Antibody variants against an iron-sulfur cluster assembly accessory protein

Let's begin with the surface our antibody covers: a helix, the glycine-containing loop that follows it, and a few residues lying alongside. It belongs to an iron-sulfur cluster assembly accessory protein from Hyphomicrobiales. Every structure and binding outcome here is computed, and none is measured.

The target sequence is: MNFTITPAAEKFVRLMLRADGGATSGFRLAVTPGGCSGLSADIAVLPAPSAGDAIVERNGVRFFLPAESRLLLDGVTIDFADTPAQTGLVFRDPKARSCSSHG

Our starting antibody Fv is: VH: QVQLVQSGAEVKKPGASVKVSCKASGYNLDPAALNWVRQATGQGLEWMGWIILGYDYSGYAQKFQGRVTMTRNTSISTAYMELSSLRSEDTAVYYCARPSDYEDSTALQYWGQGTTVTVSS VL: QSVLTQPPSVSAAPGQKVTISCSGSSSNIGINGVSWYQQLPGTAPKLLIYDNSKRASGIPDRFSGSKSGTSATLGITGLQTGDEADYYCGTKDYGEDPGYVFGGGTKLTVL

Modelled complex:
């Protein structure tokens, strides 16, 4: 499984781990298909992986990833948007098609 | 040096709301989570929740869910805690506190001076 | 009831040693580092110990901490009258109401 995380997303995840975590904690990222919106995610800071999660490290950050999330994140760049229109994790998936109406 | 300076004492009637401010100095562009802790007279410390300055993300203790709102104004390095539907048992000193700079620690190293909130009929 | 249990009070003479216990569970002390706070009358709490046994900056070495299983201990040697205060343990809890938790506090009297 092959994903990347931008410096902005890494900073957000590290702040979440500092705010809500402890020494053994990881950032659980449960990714699901979001229809036209692409991927969406439920996030949590947990002391240990949930059943079926894998422990994955990127840039020294510990992630807990369910099996489906590991499949969906392949080739994805995890970014963070902090704009008036959007604040939160953004998933840049080169496999995704635009859902914009062309009419 | 990090300092946390809180707003002054408040007297409120039951059913009202109170909004306490906590201004951080020594902060830069990389904010840390700010915690809120209260202490009733002669009682222990009670954690209420946290907010990440710079982002609008917070986590509240279940006891306060639905009554507490934590916000911020990053341009003036200030966090706010608002508690609604006040009751006499909400009479307490309210502290803001920031996690330590020590790696892999949730310890609350920096504390504001406290804000006394009195709820009386 | 506090999630973390401390004795309500302890006392000892100047120059003596005292220990203060903090009893928790596998969802807090068992998996997370324990901090200790001193609160002098009328003041905000002050961090003494973090990560079970590490002293915060400026804290003298007569303050010490340790953890065993789901219990933690604060030790104070060479007691001084200025050590009279309330002492709290604190840690992250992943129990039914996840978040930071404090012990009920221990009043130290130096006689």
């Amino acid at each position: 499984m092959n994903f990347t995380i931008t410096p902005a997303a890494e900073k957000f995840v590290r702040l979440m781990l500092r705010a809500d975590g402890g020494a053994t904690s990881g950032f659980r990222l449960a990714v699901t298909p979001g229809g036209c919106s692409g991927l969406s995610a439920d996030i949590a800071v947990l002391p240990a992986p949930s059943a079926g999660d894998a422990i994955v490290e990127r840039n020294g950050v510990r992630f807990f990833l369910p099996a489906e999330s590991r499949l969906l994140l392949d080739g994805v760049t995890i970014d963070f948007a902090d704009t008036p229109a959007q604040t939160g994790l953004v998933f840049r998936d080169p496999k995704a098609r635009s859902c914009s109406s062309h009419g | 040096q990090v300092q946390l300076v809180q707003s002054g004492a408040e007297v409120k009637k039951p059913g009202a709301s109170v909004k306490v401010s906590c201004k951080a100095s020594g902060y830069n562009l990389d904010p840390a989570a700010l915690n809120w802790v209260r202490q009733a007279t002669g009682q222990g410390l009670e954690w209420m929740g946290w907010i990440i300055l710079g982002y609008d993300y917070s986590g509240y203790a279940q006891k306060f869910q639905g009554r507490v709102t934590m916000t911020r104004n990053t341009s003036i390095s200030t966090a706010y805690m608002e508690l609604s539907s006040l009751r006499s048992e909400d009479t307490a000193v309210y502290y803001c506190a920031r996690p330590s700079d020590y790696e892999d620690s949730t310890a609350l190293q920096y504390w504001g001076q406290g804000t006394t909130v009195t709820v009386s009929s | 009831q506090s999630v973390l249990t401390q004795p309500p009070s302890v006392s000892a003479a100047p120059g003596q040693k005292v220990t203060i216990s903090c009893s928790g569970s596998s969802s807090n002390i068992g998996i997370n580092g324990v901090s200790w706070y001193q609160q002098l009358p009328g003041t905000a709490p002050k961090l003494l110990i973090y990560d079970n046994s590490k002293r915060a900056s400026g804290i003298p070495d007569r303050f010490s901490g340790s953890k065993s299983g789901t219990s933690a201990t604060l030790g104070i040697t060479g007691l001084q009258t200025g050590d009279e205060a309330d002492y709290y343990c604190g840690t992250k809890d992943y129990g039914e109401d996840p978040g930071y938790v404090f012990g009920g506090g221990t009043k130290l009297t130096v006689l």

I'll mark the binder's heavy and light chains H: and L:, numbering each sequentially, and leave target residues unprefixed. At the outset, the heavy chain covers the helix, from Lys11 to Asp20, while the light chain meets the helix end, the loop and Pro47. Each candidate is made from the best design so far and compared with it.

We start with L:Y94T in CDR-L3, where the tyrosine hydrogen-bonds to Ser25 and the Gly22 backbone and rests against Pro47. The swap leaves the antibody a much stronger predicted binder, so we keep it. Threonine only grazes those residues, while nearby L:Lys92 trades its bonds with Asp20 for hydrogen bonds to the backbone of Arg18 and Ala19. Perhaps the smaller side chain lets the light chain settle better against the helix end.

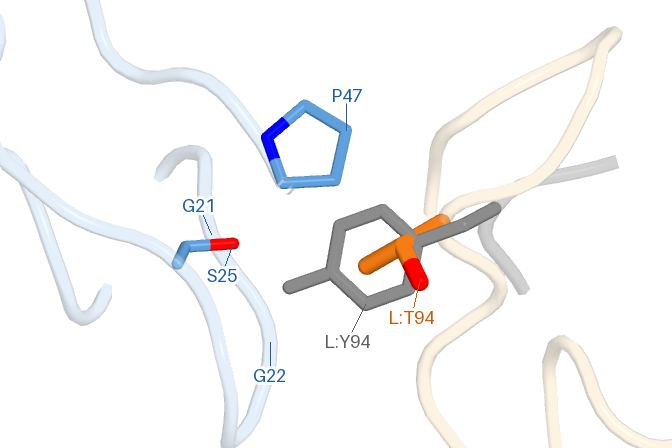
L:Y94T beside Gly21, Gly22, Ser25 and Pro47, with the old binder laid onto the new pose, the old side chain gray, the new one orange and target residues blue. Throughout, dashed lines are the polar contacts of just the one model drawn; the description keeps to bonds found in a majority of the models.

Next come H:Y55R and H:Y57F together, in CDR-H2. H:Tyr55 lies against Phe12, Leu15 and Phe80, and H:Tyr57 against Phe12 and Met16. In predicted binding, the advantage goes to the best design so far, by a wide margin. The candidate cannot be placed reliably on the target, so there are no new contacts to read. The pair may disturb the fit on this hydrophobic patch, but we can't blame either swap separately.

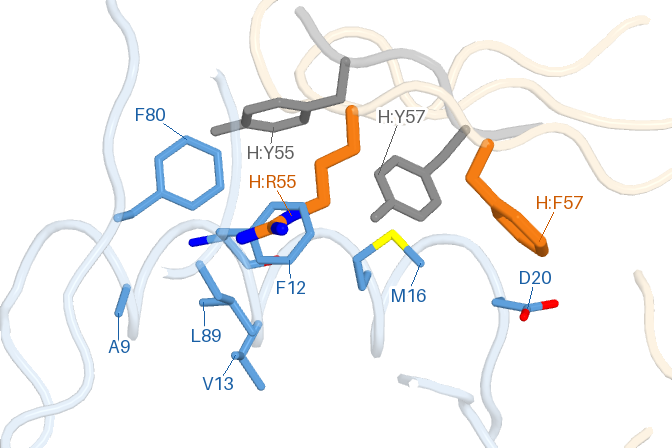
H:Y55R and H:Y57F laid onto the earlier pose, near Phe12, Met16 and Phe80.

Now take H:W50F. This CDR-H2 tryptophan sits against Ala19 and Asp20 and hydrogen-bonds to the Ala19 backbone. Modelled binding under the swap is impaired, and tryptophan stays. Phenylalanine touches the same residues but has no ring NH to donate, so the missing hydrogen bond, or simply the smaller ring, may account for the loss.

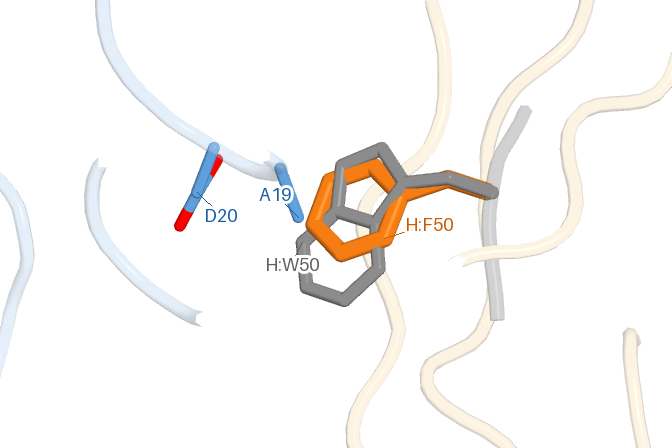
H:W50F beside Ala19 and Asp20.

In CDR-H1, H:P31D replaces a proline that leans on Leu15. For binding to the target, the prediction is favorable, and we carry it forward. The aspartate only brushes Lys11, Leu15 and Arg18, and H:Ile52 loses touch with Met16, so direct contacts don't explain the gain. A negative charge near the positive Lys11 and Arg18 is a plausible reason.

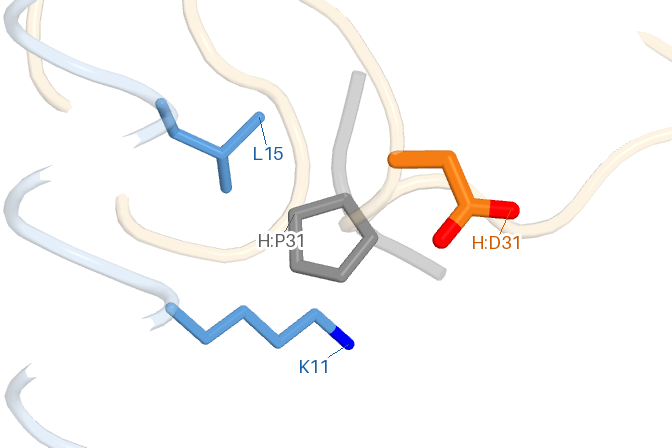
H:P31D near Lys11 and Leu15, with the old binder laid onto the new pose.

H:P99L changes a CDR-H3 proline that hardly reaches Arg18. With it applied, binding is expected to be maintained, and the best design so far stands. Leucine does lie against Arg18, H:Ile52 regains Met16, and L:Lys92 settles against Gly21 and Gly22. Notice that extra contacts need not bring a better prediction.

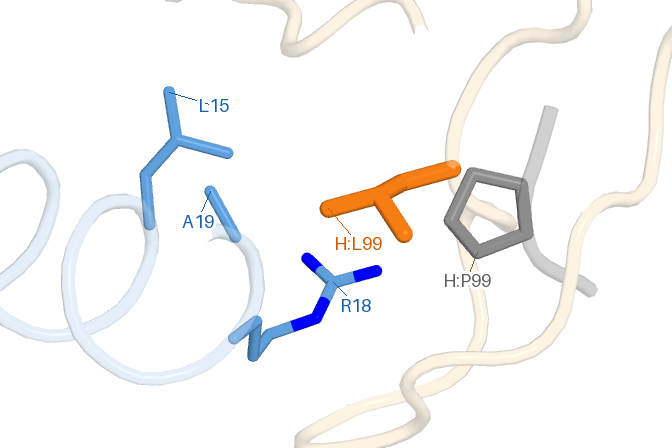
H:P99L with Leu15, Arg18 and Ala19.

Back in CDR-L3, a candidate combines L:K92R with L:T94Y. The lysine currently hydrogen-bonds to the backbone of Arg18, Ala19 and Gly21, while the threonine skims the loop and Pro47. The computed call on binding is strongly unfavorable, and neither swap is kept. Arginine turns to Asp20, with a salt bridge and a backbone hydrogen bond, and tyrosine returns to Ser25 and Pro47. This resembles the starting arrangement. Our earlier comparison makes the tyrosine a suspect, though arginine's share is unknown.

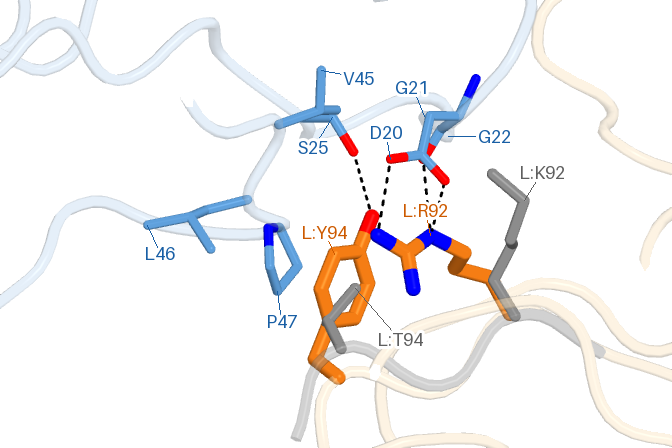
L:K92R and L:T94Y near Asp20, Gly22, Ser25 and Pro47, with the old binder laid onto the new pose.

Another pair, H:Y55E and L:T94L, changes the tyrosine on Phe12, Leu15 and Phe80 and the threonine at the fringe of the loop. It leaves the antibody a much weaker predicted binder and is set aside. No dependable bound arrangement emerges. An acid may suit that patch poorly, or leucine may crowd the loop, and this candidate can't separate those possibilities.

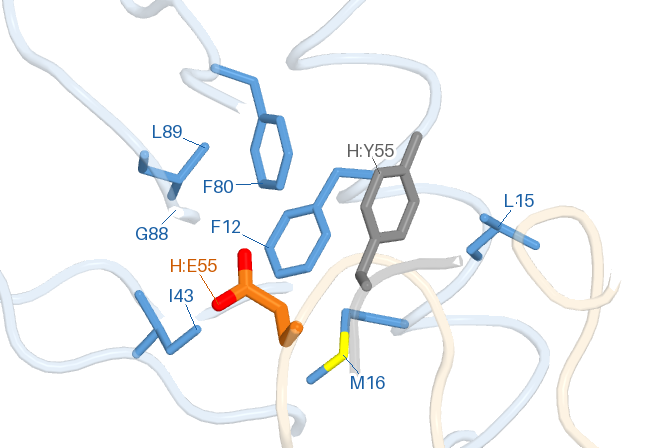
H:Y55E laid onto the earlier pose, among Phe12, Leu15, Met16 and Phe80.

Consider H:A33I in CDR-H1, where alanine touches Ala19. Against the best design so far, the predicted advantage goes to the candidate, which takes its place. Isoleucine spans Leu15, Arg18 and Ala19, and H:Ile52 recovers Met16, although H:Trp50 gives up its hydrogen bond to Ala19. A larger, branched hydrophobic side chain probably fills the space against the helix better.

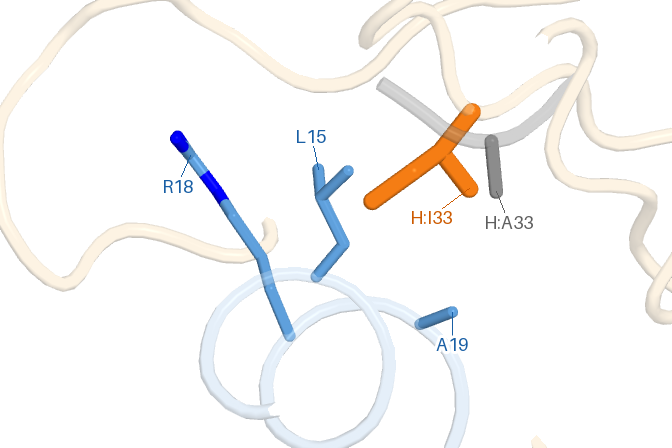
H:A33I beside Leu15, Arg18 and Ala19.

Now we have H:Y55K alone, at the tyrosine covering Phe12, Leu15 and Phe80. Predicted binding is preserved, and we stay with tyrosine. Lysine reaches the same residues, while H:Ile52 slips off Met16 and Ala19. The hydrocarbon stretch of lysine may stand in for the ring. Positive charge here is therefore unlikely to be the whole explanation for the earlier H:Y55R pair.

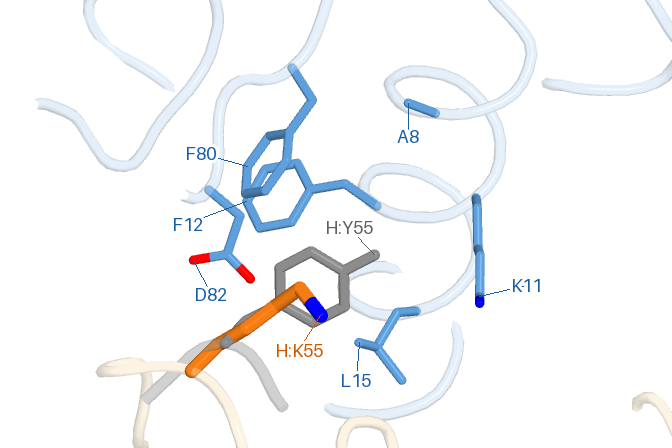
H:Y55K with Lys11, Phe12, Leu15, Phe80 and Asp82.

H:Y55N puts a short polar side chain in place of that same ring on the hydrophobic patch. The prediction for binding is essentially no effect, so tyrosine again remains. Asparagine makes only glancing contact with Phe12 and Asp82, and H:Ile52 loses Met16. Apparently the ring's packing contributes less than its appearance suggests.

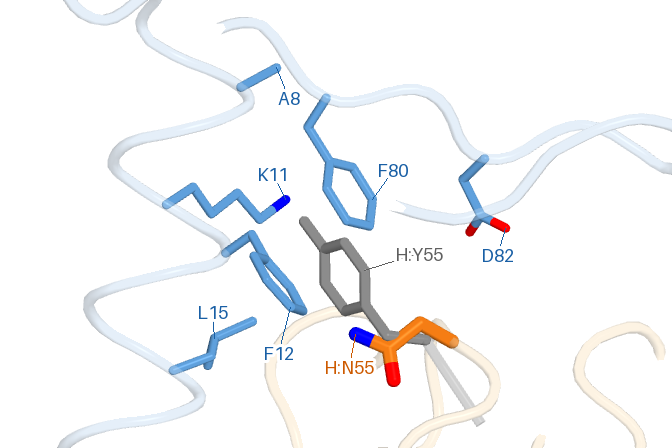
H:Y55N with Lys11, Phe12, Leu15, Phe80 and Asp82.

In CDR-H3, H:S100P replaces a serine whose backbone hydrogen-bonds to Arg18. With proline in place, modelled binding is maintained, and the swap is not adopted. The same bond persists, presumably because the backbone carbonyl is available with either side chain.

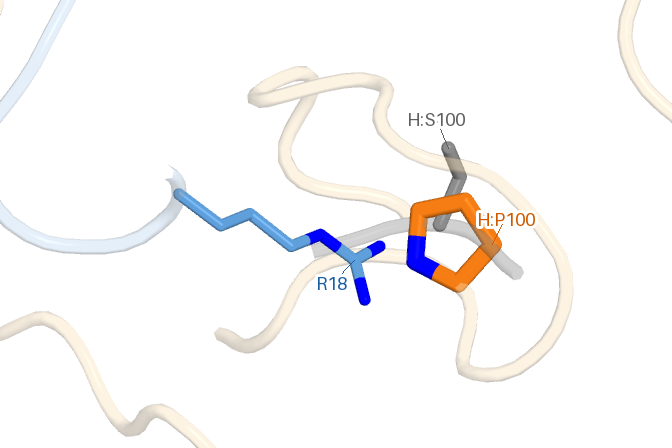
H:S100P beside Arg18.

H:I52R takes us to the CDR-H2 isoleucine lying across Leu15, Met16 and Ala19. Evaluated for binding, it gets a strongly unfavorable prediction, and isoleucine stays. The modelling finds no trustworthy placement for this candidate. A long, charged side chain likely fits badly at the center of the helix's nonpolar face.

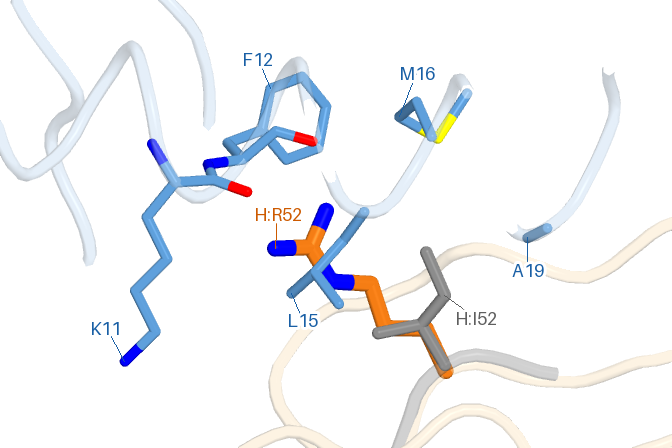
H:I52R laid onto the earlier pose, facing Lys11, Phe12, Leu15, Met16 and Ala19.

Over in CDR-L1, L:N32L replaces an asparagine that hydrogen-bonds to the Ala23 backbone. This leaves a far weaker binder in the prediction, so we retain asparagine. Leucine rests on Gly22, but its side chain cannot hydrogen-bond. The bonds from H:Ser105 to Arg18 and from L:Lys92 to Gly21 disappear too, suggesting that the asparagine helps align a wider polar network.

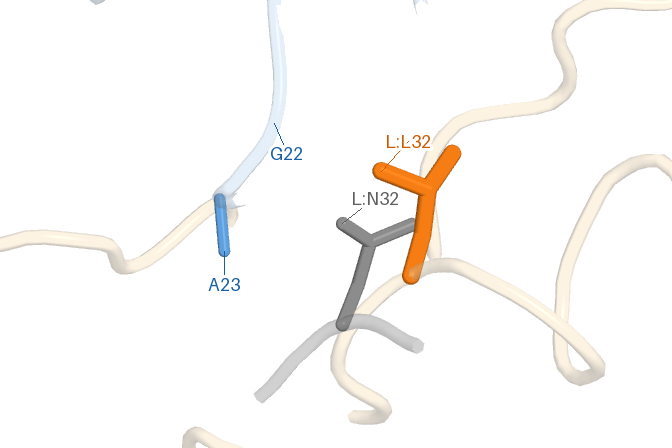
L:N32L beside Gly22 and Ala23.

The next candidate joins H:Y57K with H:P99L. The tyrosine lies on Phe12 and Met16, and the proline is just within reach of Arg18. Against the best design so far, the computed advantage is the candidate's, and both swaps go forward. Lysine keeps the contacts with Phe12 and Met16, and leucine meets Arg18. Since H:P99L alone was neutral, lysine is the likelier contributor, though that comparison preceded H:A33I. The contacts don't show why lysine would help.

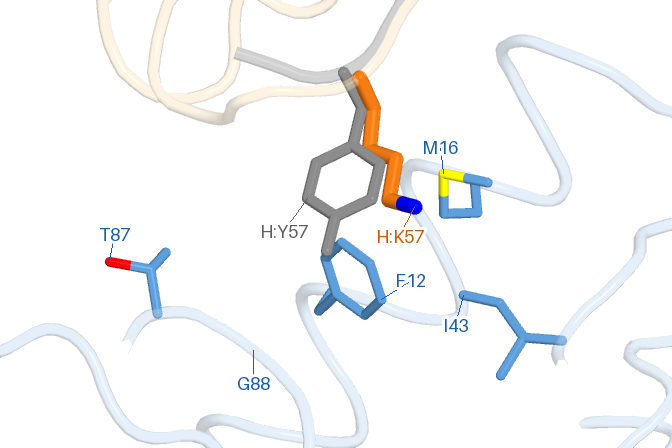
H:Y57K with Phe12, Met16, Ile43, Thr87 and Gly88.

H:I33V shortens the isoleucine that spans Leu15, Arg18 and Ala19. Binding is predicted to be preserved, and we keep isoleucine. Valine retains only Ala19, while L:Lys92 adds contact with Gly21. A modest branched side chain seems sufficient, even without isoleucine's reach.

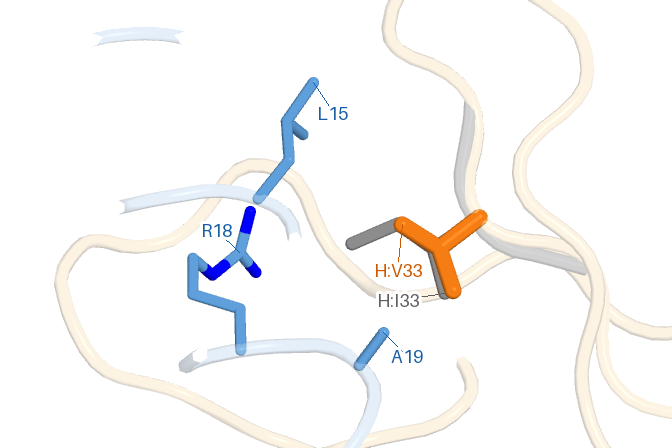
H:I33V beside Leu15, Arg18 and Ala19.

H:S105D changes the other CDR-H3 serine whose backbone bonds to Arg18. The modelled effect on binding is neutral, and serine stays. Aspartate makes the same backbone bond and no new salt bridge, which may be why its charge adds nothing evident.

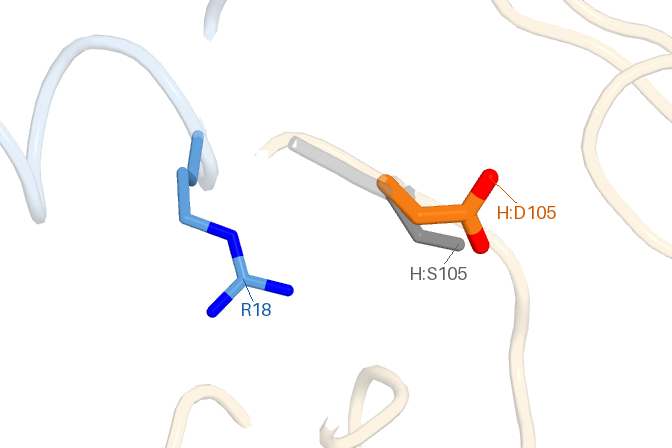
H:S105D beside Arg18.

Then there is H:L99Q, at the leucine resting on Arg18. With glutamine there, binding is expected to hold steady, and leucine remains. Glutamine hydrogen-bonds to the Arg18 backbone and L:Lys92 touches Gly21, while H:Ser105 loses its bond to Arg18. These changes may offset one another, or the position may simply be permissive.

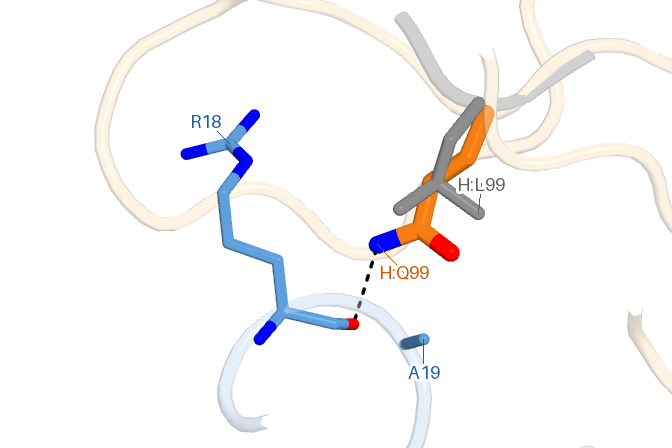
H:L99Q beside Arg18 and Ala19.

So the best design of the series carries L:Y94T, H:P31D, H:A33I, H:Y57K and H:P99L, and its predicted binding is far better than the start's. Its interface is modelled with confidence. In that model H:Asp31 forms a salt bridge with Lys11, and H:Trp50 hydrogen-bonds to Asp20.

Here is its sequence: VH: QVQLVQSGAEVKKPGASVKVSCKASGYNLDDAILNWVRQATGQGLEWMGWIILGYDKSGYAQKFQGRVTMTRNTSISTAYMELSSLRSEDTAVYYCARLSDYEDSTALQYWGQGTTVTVSS VL: QSVLTQPPSVSAAPGQKVTISCSGSSSNIGINGVSWYQQLPGTAPKLLIYDNSKRASGIPDRFSGSKSGTSATLGITGLQTGDEADYYCGTKDTGEDPGYVFGGGTKLTVL

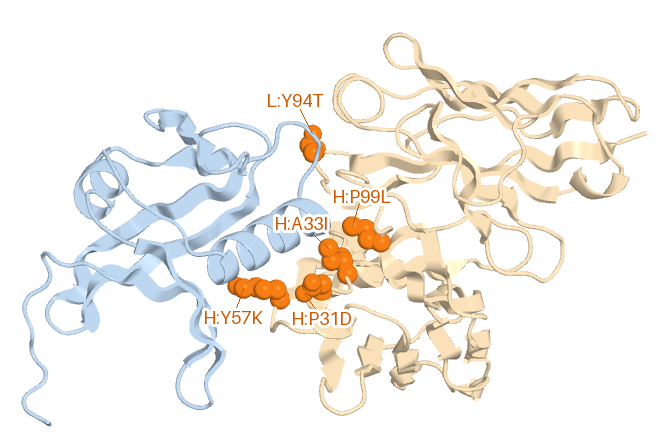
The whole final complex, with the target pale blue, the binder pale orange and side chains that differ from the start as orange spheres.

What does this target want from a binder? Along the helix, the predictions favor hydrophobic cover for Leu15, Met16 and Ala19: tryptophan at H:50, isoleucine at H:52, and isoleucine or valine at H:33. They also favor aspartate at H:31, near Lys11, and probably lysine at H:57, across Phe12 and Met16. At the helix end and loop, they favor hydrogen bonds to the target backbone from L:Asn32 and L:Lys92, with a small threonine at L:94. There is more freedom at H:100 and H:105, which hold Arg18 through their backbones, at H:99, and at H:55, which accepts lysine or asparagine.

The predictions argue against arginine at H:52, leucine at L:32, tyrosine at L:94 and, less strongly, phenylalanine at H:50. They also disfavor H:Y55R with H:Y57F, H:Y55E with L:T94L, and L:K92R with L:T94Y, each judged as a pair.